Designing a minibinder for an actinomycete carrier domain

The target is a carrier domain-containing protein from Actinomycetes, and the sequence used here may be just one domain of it.

Target sequence: MTAAMSRDTAETTVRTALRGFAPESYLRAVSEDDSLRATLELDSIDYLTFIERLSAARGARIEEDDYPRLATIRSCVDFLTER

Starting 94-residue minibinder: SEEKLKKLIKNVLDALAELIRLIREGASEKELDEAAGKTLLAKIRANNFIPETEKEKEIAEFYEKNEEELLEPYAEYLKLHEKRRIERFEEKHQ

The predicted pose of the binder on its target:
Amino acid sequence: MTAAMSRDTAETTVRTALRGFAPESYLRAVSEDDSLRATLELDSIDYLTFIERLSAARGARIEEDDYPRLATIRSCVDFLTER
Amino acid sequence: SEEKLKKLIKNVLDALAELIRLIREGASEKELDEAAGKTLLAKIRANNFIPETEKEKEIAEFYEKNEEELLEPYAEYLKLHEKRRIERFEEKHQ
Repeated sequence: MTAAMSRDTAETTVRTALRGFAPESYLRAVSEDDSLRATLELDSIDYLTFIERLSAARGARIEEDDYPRLATIRSCVDFLTER
Repeated sequence: SEEKLKKLIKNVLDALAELIRLIREGASEKELDEAAGKTLLAKIRANNFIPETEKEKEIAEFYEKNEEELLEPYAEYLKLHEKRRIERFEEKHQ
């Protein structure tokens, strides 16, 4: 049984996975309730790449049915910290 | 099943071959992005398969061992895509 990720670790994980999609100063300014796809103007490739990075960082797959839950930093953190 | 895993891997190879063909032919950015996106989705689906039998584990391990080299042209295209998106983002949000 793998322990759940802390919220601080999860937020760092999410923000790290967003690197490369916009300049760092802009990424640091993204609010946790901002829509990631709209705010960063992610196309399908960008969004799937982000999900792949989250999956790798947590060491487990992310089901396609869960993708809609990964809309904001807050919802991604909630997802990563679930048991 | 073994057949499902082999099909998922075949989908990666087919999508990759199409991307490579389009790159070689100088296809439009839109066509290339679409083909790259299909390759990425196929890759994710193959990597999400949970092998249960020893045969499935063998196939999955063989694919995993060779995946990076196999997908090198795809990885190179994604670097270009990311670079272009940053440049466009900076132009738009000066």

The site on the target combines nonpolar helix residues, Ile45 and Leu48, with a loop running from Gly20 to Pro23. Around them lie the acidic Glu41, Asp43, Asp46, Glu52 and Glu64 and the basic Arg53 and Arg61. The binder meets this surface mainly with helices 2 and 3.

All structures and binding outcomes here are computed, not measured in the lab. Each trial modifies the reference, the best design so far, and is judged against it.

Trial 1. Is H81I/E90Y a gain-of-affinity pair? Prediction: No, it greatly reduces affinity. In helix 3 of the starting binder, His81 hydrogen-bonds to target Asp43 and Asp46 and rests against Ile45, while binder Glu90 touches target Pro23. The variant cannot be placed reliably. Isoleucine's inability to form those hydrogen bonds may matter, but neither change is tested alone.

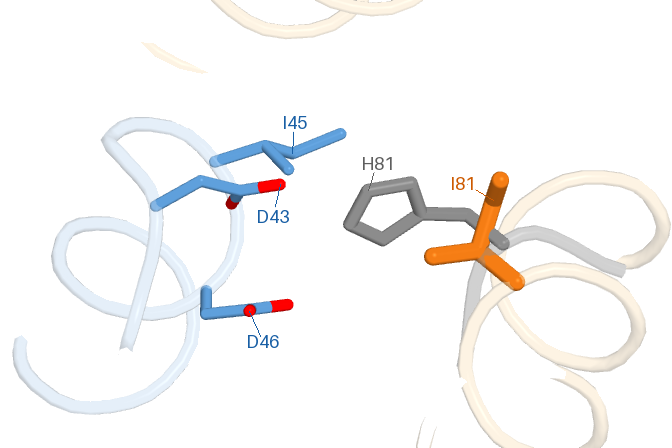
H81I beside target Asp43, Ile45 and Asp46, with the old side chain gray, the new one orange and target residues blue. Each close-up shows one of several predicted models, with close polar atoms joined by dashes; the text counts only contacts that most of the models share.

Trial 2. Does E64R/R85S render the binder less effective at binding? Prediction: No, more effective. In helix 3, Arg85 forms a salt bridge with target Asp46 and hydrogen-bonds to the target backbone at Phe21, Leu40 and Glu41; serine only grazes Phe21 and Asp46. Binder position 64 has no lasting contact either way. The contacts do not explain the gain, and both changes enter the reference.

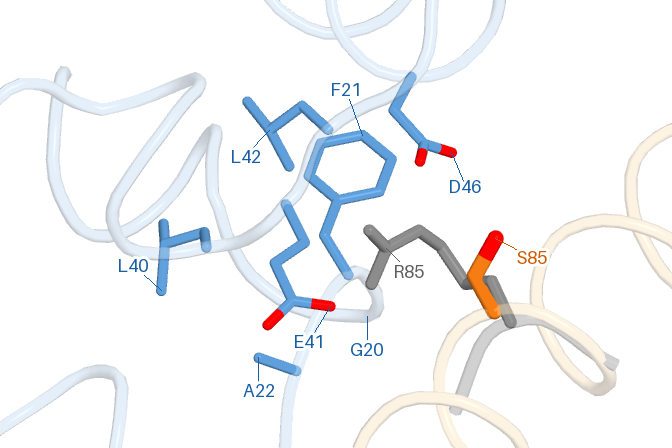
R85S near target Phe21, Leu40, Glu41 and Asp46.

Trial 3. Would F89E be a step backward? Prediction: Yes, binding worsens sharply. The ring of Phe89, in helix 3, nestles against target Ala22, Pro23, Tyr26 and Leu40. With glutamate, no dependable complex emerges, probably because a charged group is costly to bury in this largely nonpolar patch.

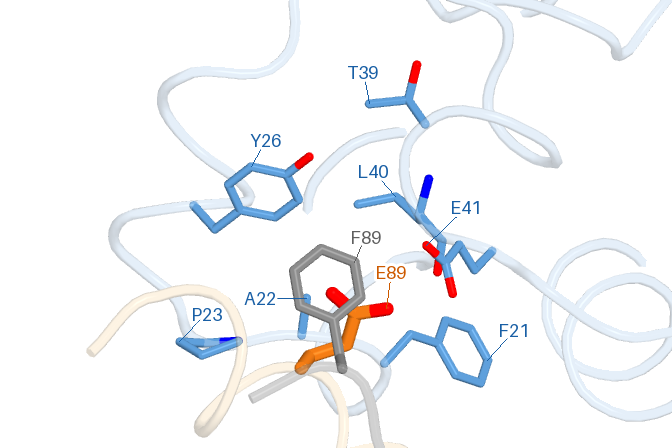
F89E near target Ala22, Pro23, Tyr26 and Leu40.

Trial 4. Is N48L a gain-of-affinity substitution? Prediction: No, it reduces affinity. Both side chains at this helix 2 position lie against target Arg61, but binder Ile50 now loses its contact with that arginine. New contacts, from binder Ile44 to target Glu52 and binder Ser85 to target Asp46, apparently do not compensate.

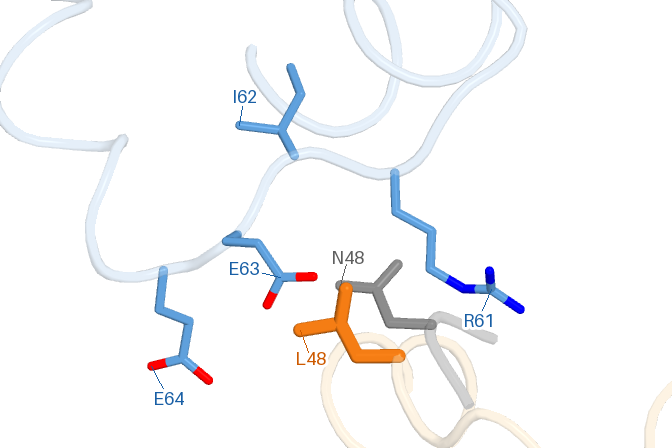
N48L near target Arg61, Ile62 and Glu64.

Trial 5. Does H81N make the binder less effective? Prediction: Yes, far less effective. In the reference, binder His81 hydrogen-bonds to target Asp43 and leans on Ile45. Asparagine leaves the binding arrangement uncertain; although it can form hydrogen bonds, it may lack the ring's reach and packing surface.

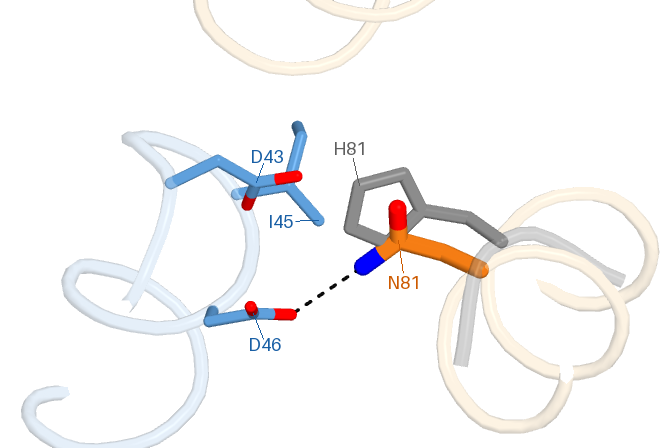
H81N near target Asp43, Ile45 and Asp46.

Trial 6. Would L40F/H81R/E82R set this binder back? Prediction: Yes, a long way. Binder Leu40, in helix 2, covers target Ile45 and Leu48, while helix 3 brings His81 to target Asp43 and Glu82 to target Gly20. The variant has no reliable placement. Three larger side chains may crowd the interface, though their effects cannot be separated.

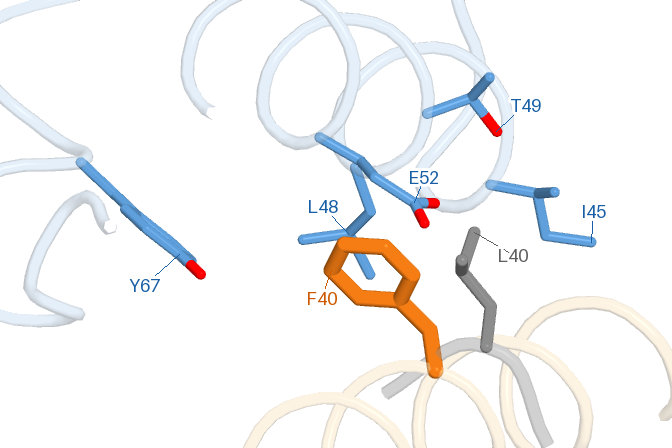
L40F near target Ile45, Leu48 and Glu52.

Trial 7. Does L40E bring a gain in affinity? Prediction: No, affinity falls. Glutamate keeps leucine's contacts with target Ile45 and Leu48 but comes close to Glu52, where like charges probably repel. Binder Asp33 shifts from target Ile45 toward Asp43 and Ser44, and binder Ile44 and Glu82 lose their respective contacts with target Leu48 and Gly20.

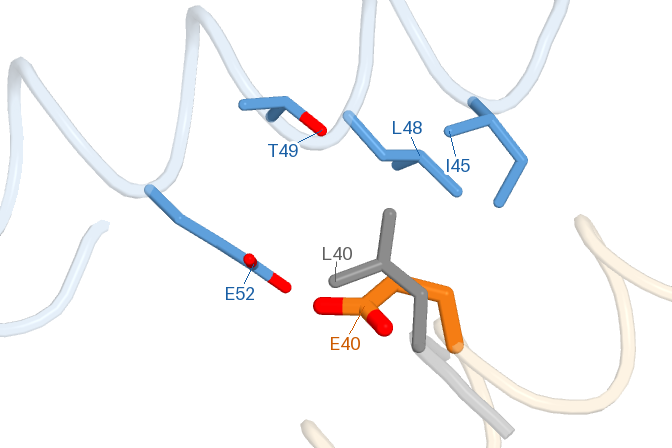
L40E near target Ile45, Leu48 and Glu52.

Trial 8. Does R45H/K92I render the binder less effective? Prediction: Yes, much less. Arg45 in helix 2 forms a salt bridge with target Glu64, and Lys92 in helix 3 forms another with target Glu41. No convincing complex is found for the variant. Losing both charge pairs is a plausible cause, with the share of each unknown.

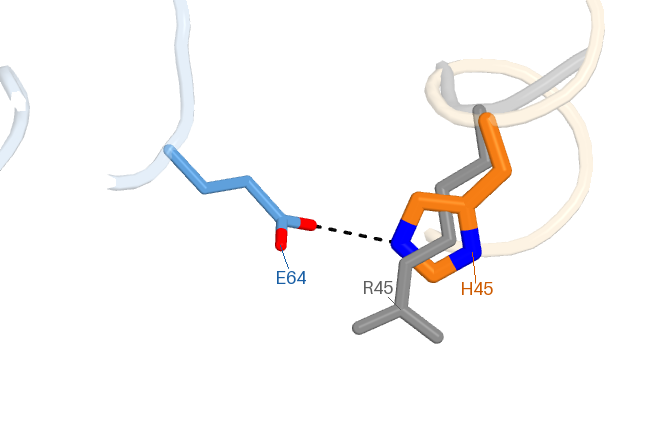
R45H near target Glu64.

Trial 9. Would G37S/I44V/E82K be a step backward? Prediction: Yes, a large one. Binder Gly37, in helix 2, brushes target Ile45, while binder Ile44 and Glu82 meet target Leu48 and Gly20, respectively. Added bulk at 37, shorter reach at 44 or reversed charge at 82 could each contribute, but the variant's placement is too uncertain to tell.

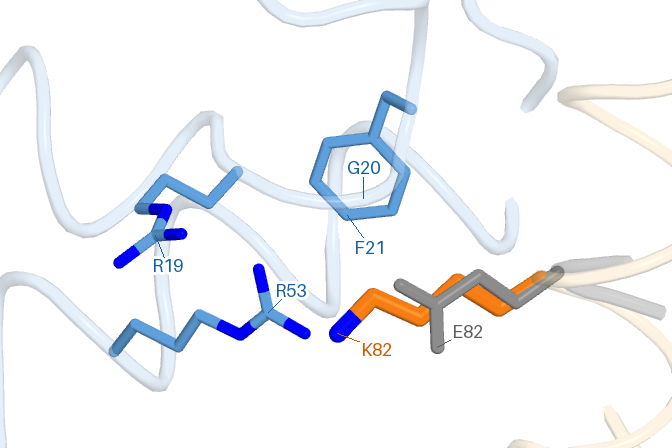
E82K near target Arg19, Gly20 and Arg53.

Trial 10. Is N48E a gain-of-affinity substitution? Prediction: No, affinity drops steeply. Binder Asn48 lies against target Arg61, which looks like a natural partner for glutamate, yet no trustworthy complex results. The nearby target Glu63 and Glu64 may make another negative charge unwelcome.

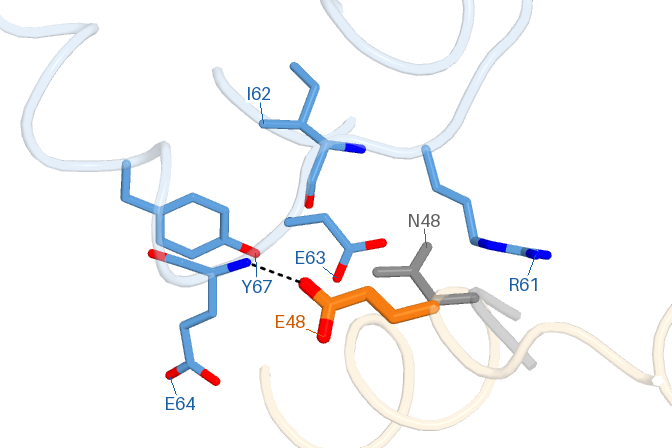
N48E near target Arg61, Glu63 and Glu64.

Trial 11. Does H81Q leave the binder less effective? Prediction: Yes, by a wide margin. Glutamine reaches farther than asparagine, yet it too gives no settled arrangement in place of histidine's contacts with target Asp43 and Ile45. This suggests that the ring's shape matters, beyond polarity or length.

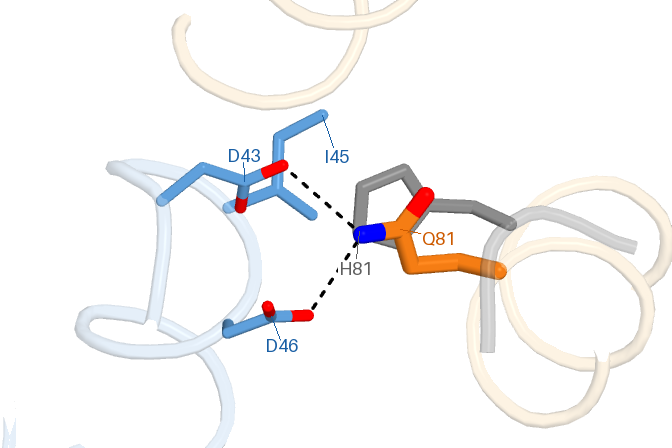
H81Q near target Asp43, Ile45 and Asp46.

Trial 12. Would H81T/E82D/K92Y be a setback? Prediction: Yes, binding worsens greatly. The changes remove the ring beside target Asp43 and Ile45, shorten the acid touching Gly20, and take away the charge paired with Glu41. The new contacts cannot be read with confidence. Earlier single changes make binder position 81 a suspect, without clearing the others.

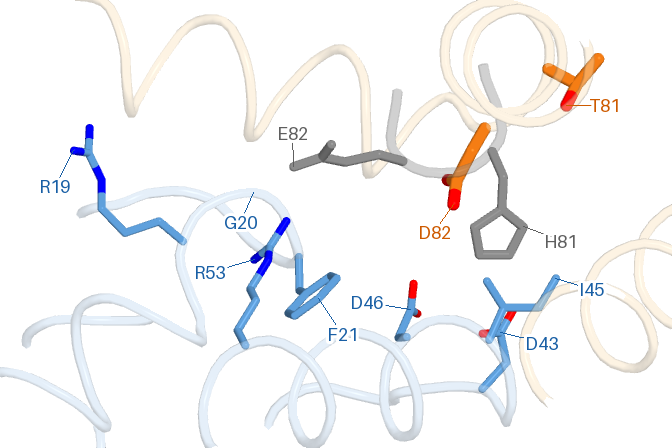
H81T/E82D overlaid on the reference pose, near target Gly20, Asp43, Ile45 and Arg53.

Trial 13. Is L40V/I44W a gain-of-affinity pair? Prediction: No, affinity is much reduced. Both original helix 2 residues press against target Leu48, and the variant finds no assured fit. Since the replacements are also hydrophobic, size and shape probably matter at one or both positions.

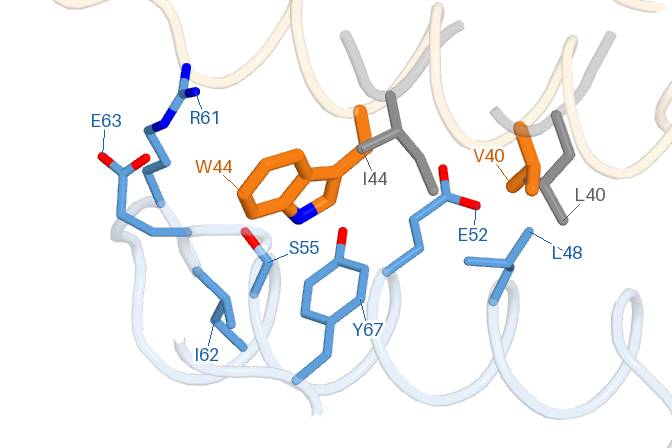
L40V/I44W near target Leu48, Glu52 and Tyr67.

Trial 14. Does S85H render the binder less effective? Prediction: No, far more effective. Where serine hardly reaches the target, histidine hydrogen-bonds to the backbone of target Phe21 and Leu40 and fits against Phe21, Glu41 and Leu42. Binder Glu82 also gains a salt bridge with target Arg53. A compact polar ring seems to fill this space while satisfying the loops' backbone groups. His85 joins the reference.

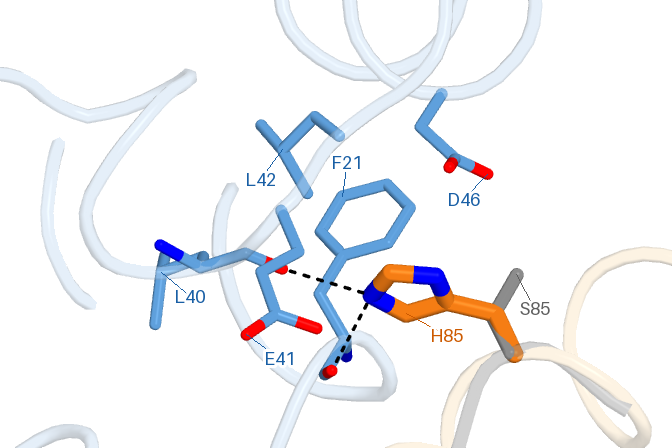
S85H near target Phe21, Leu40, Glu41 and Leu42.

Trial 15. Would E82N/F89W/H93I be a step backward? Prediction: Yes, binding is far worse. Tryptophan touches the same target residues as binder Phe89. However, binder Asn82 loses the salt bridge to target Arg53, and Ile93, in the binder's terminal loop, loses histidine's hydrogen bond to target Glu41. Among other losses, binder His81 gives up a hydrogen bond to target Asp46. The thinner polar network may be responsible, though tryptophan's bulk could contribute.

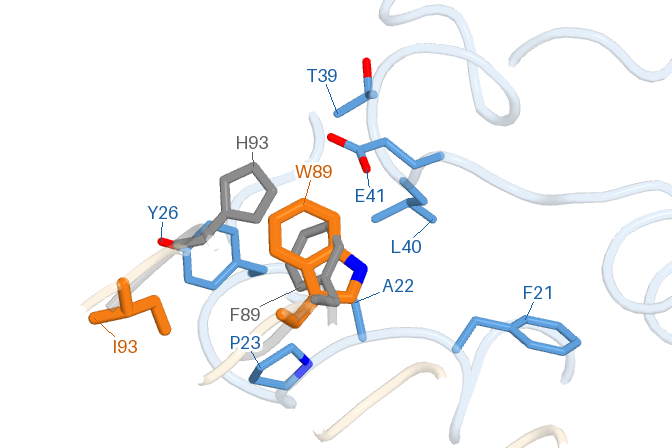
F89W/H93I near target Pro23, Tyr26, Leu40 and Glu41.

Trial 16. Is N47Q/F62A/Y74L a gain-of-affinity combination? Prediction: Yes, affinity improves. Position 47, in helix 2, trades a glancing contact with target Arg61 for one with Glu52. Positions 62 and 74, in helix 3, have no persistent target contact before or after, and binder Leu40 loses touch with target Ile45. The contacts offer no clear explanation. All three changes are carried forward.

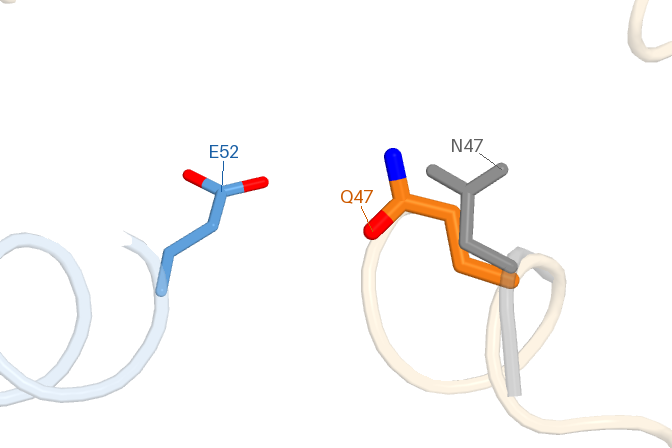
N47Q near target Glu52.

Trial 17. Does E68P make the binder less effective? Prediction: No, about equally effective. Neither residue at this helix 3 position steadily engages the target. Proline often disturbs helices, but no clear cost to binding is computed here. The reference keeps Glu68.

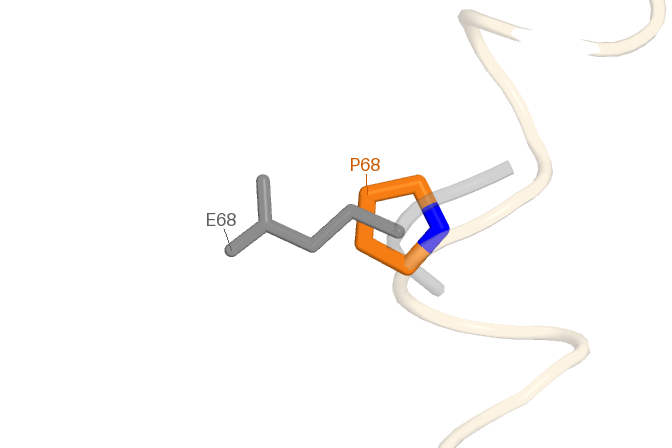
E68P, with no target residue close enough to draw.

Trial 18. Would N48E be a step backward for the current reference? Prediction: Yes, binding worsens. Binder Asn48 now hydrogen-bonds to the backbone of target Ile62 as well as touching Arg61. Glutamate keeps only the Arg61 contact, perhaps because it lacks the amide's hydrogen-bond donor. The penalty is milder than in trial 10 but points the same way.

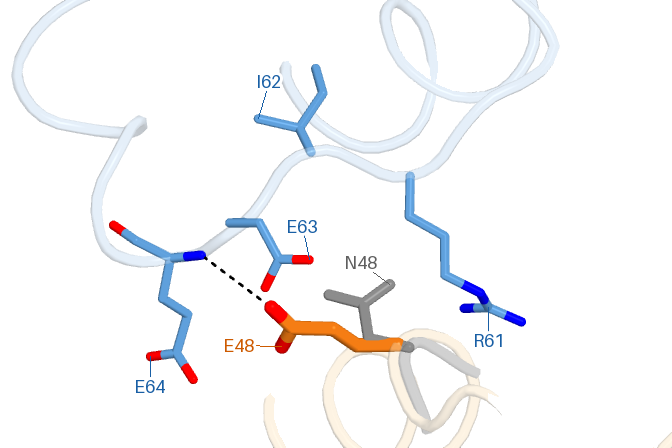
N48E near target Arg61, Ile62 and Glu64.

The best design is the one from trial 16. It differs from the start by N47Q/F62A/E64R/Y74L/R85H and is predicted to bind far better, with a confidently modelled interface.

Final sequence: SEEKLKKLIKNVLDALAELIRLIREGASEKELDEAAGKTLLAKIRAQNFIPETEKEKEIAEAYRKNEEELLEPLAEYLKLHEKRHIERFEEKHQ

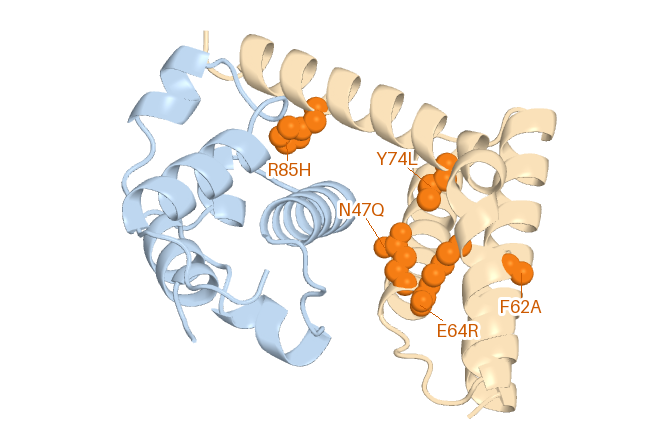
The whole final complex, with the target pale blue, the binder pale orange and side chains that differ from the start as orange spheres.

On binder helix 3, the predictions favor three rings: His81 against target Asp43, Ile45 and Asp46; His85 bonded to the target backbone at Phe21 and Leu40; and Phe89 on the patch around target Pro23 and Tyr26. On helix 2, they favor nonpolar Leu40 and Ile44 over target Leu48, and a neutral amide, Asn48, beside target Arg61 and Ile62. Binder Lys43, Arg45, Glu82 and Lys92 form modelled salt bridges with target Glu52, Glu64, Arg53 and Glu41, respectively, although neither these four nor Ile44 is tested alone.

The predictions argue against glutamate at binder positions 40, 48 or 89, leucine at 48, and any of the replacements tried for His81. Overall, they favor closely fitting rings and aliphatic side chains, bordered by charges that complement the target's own.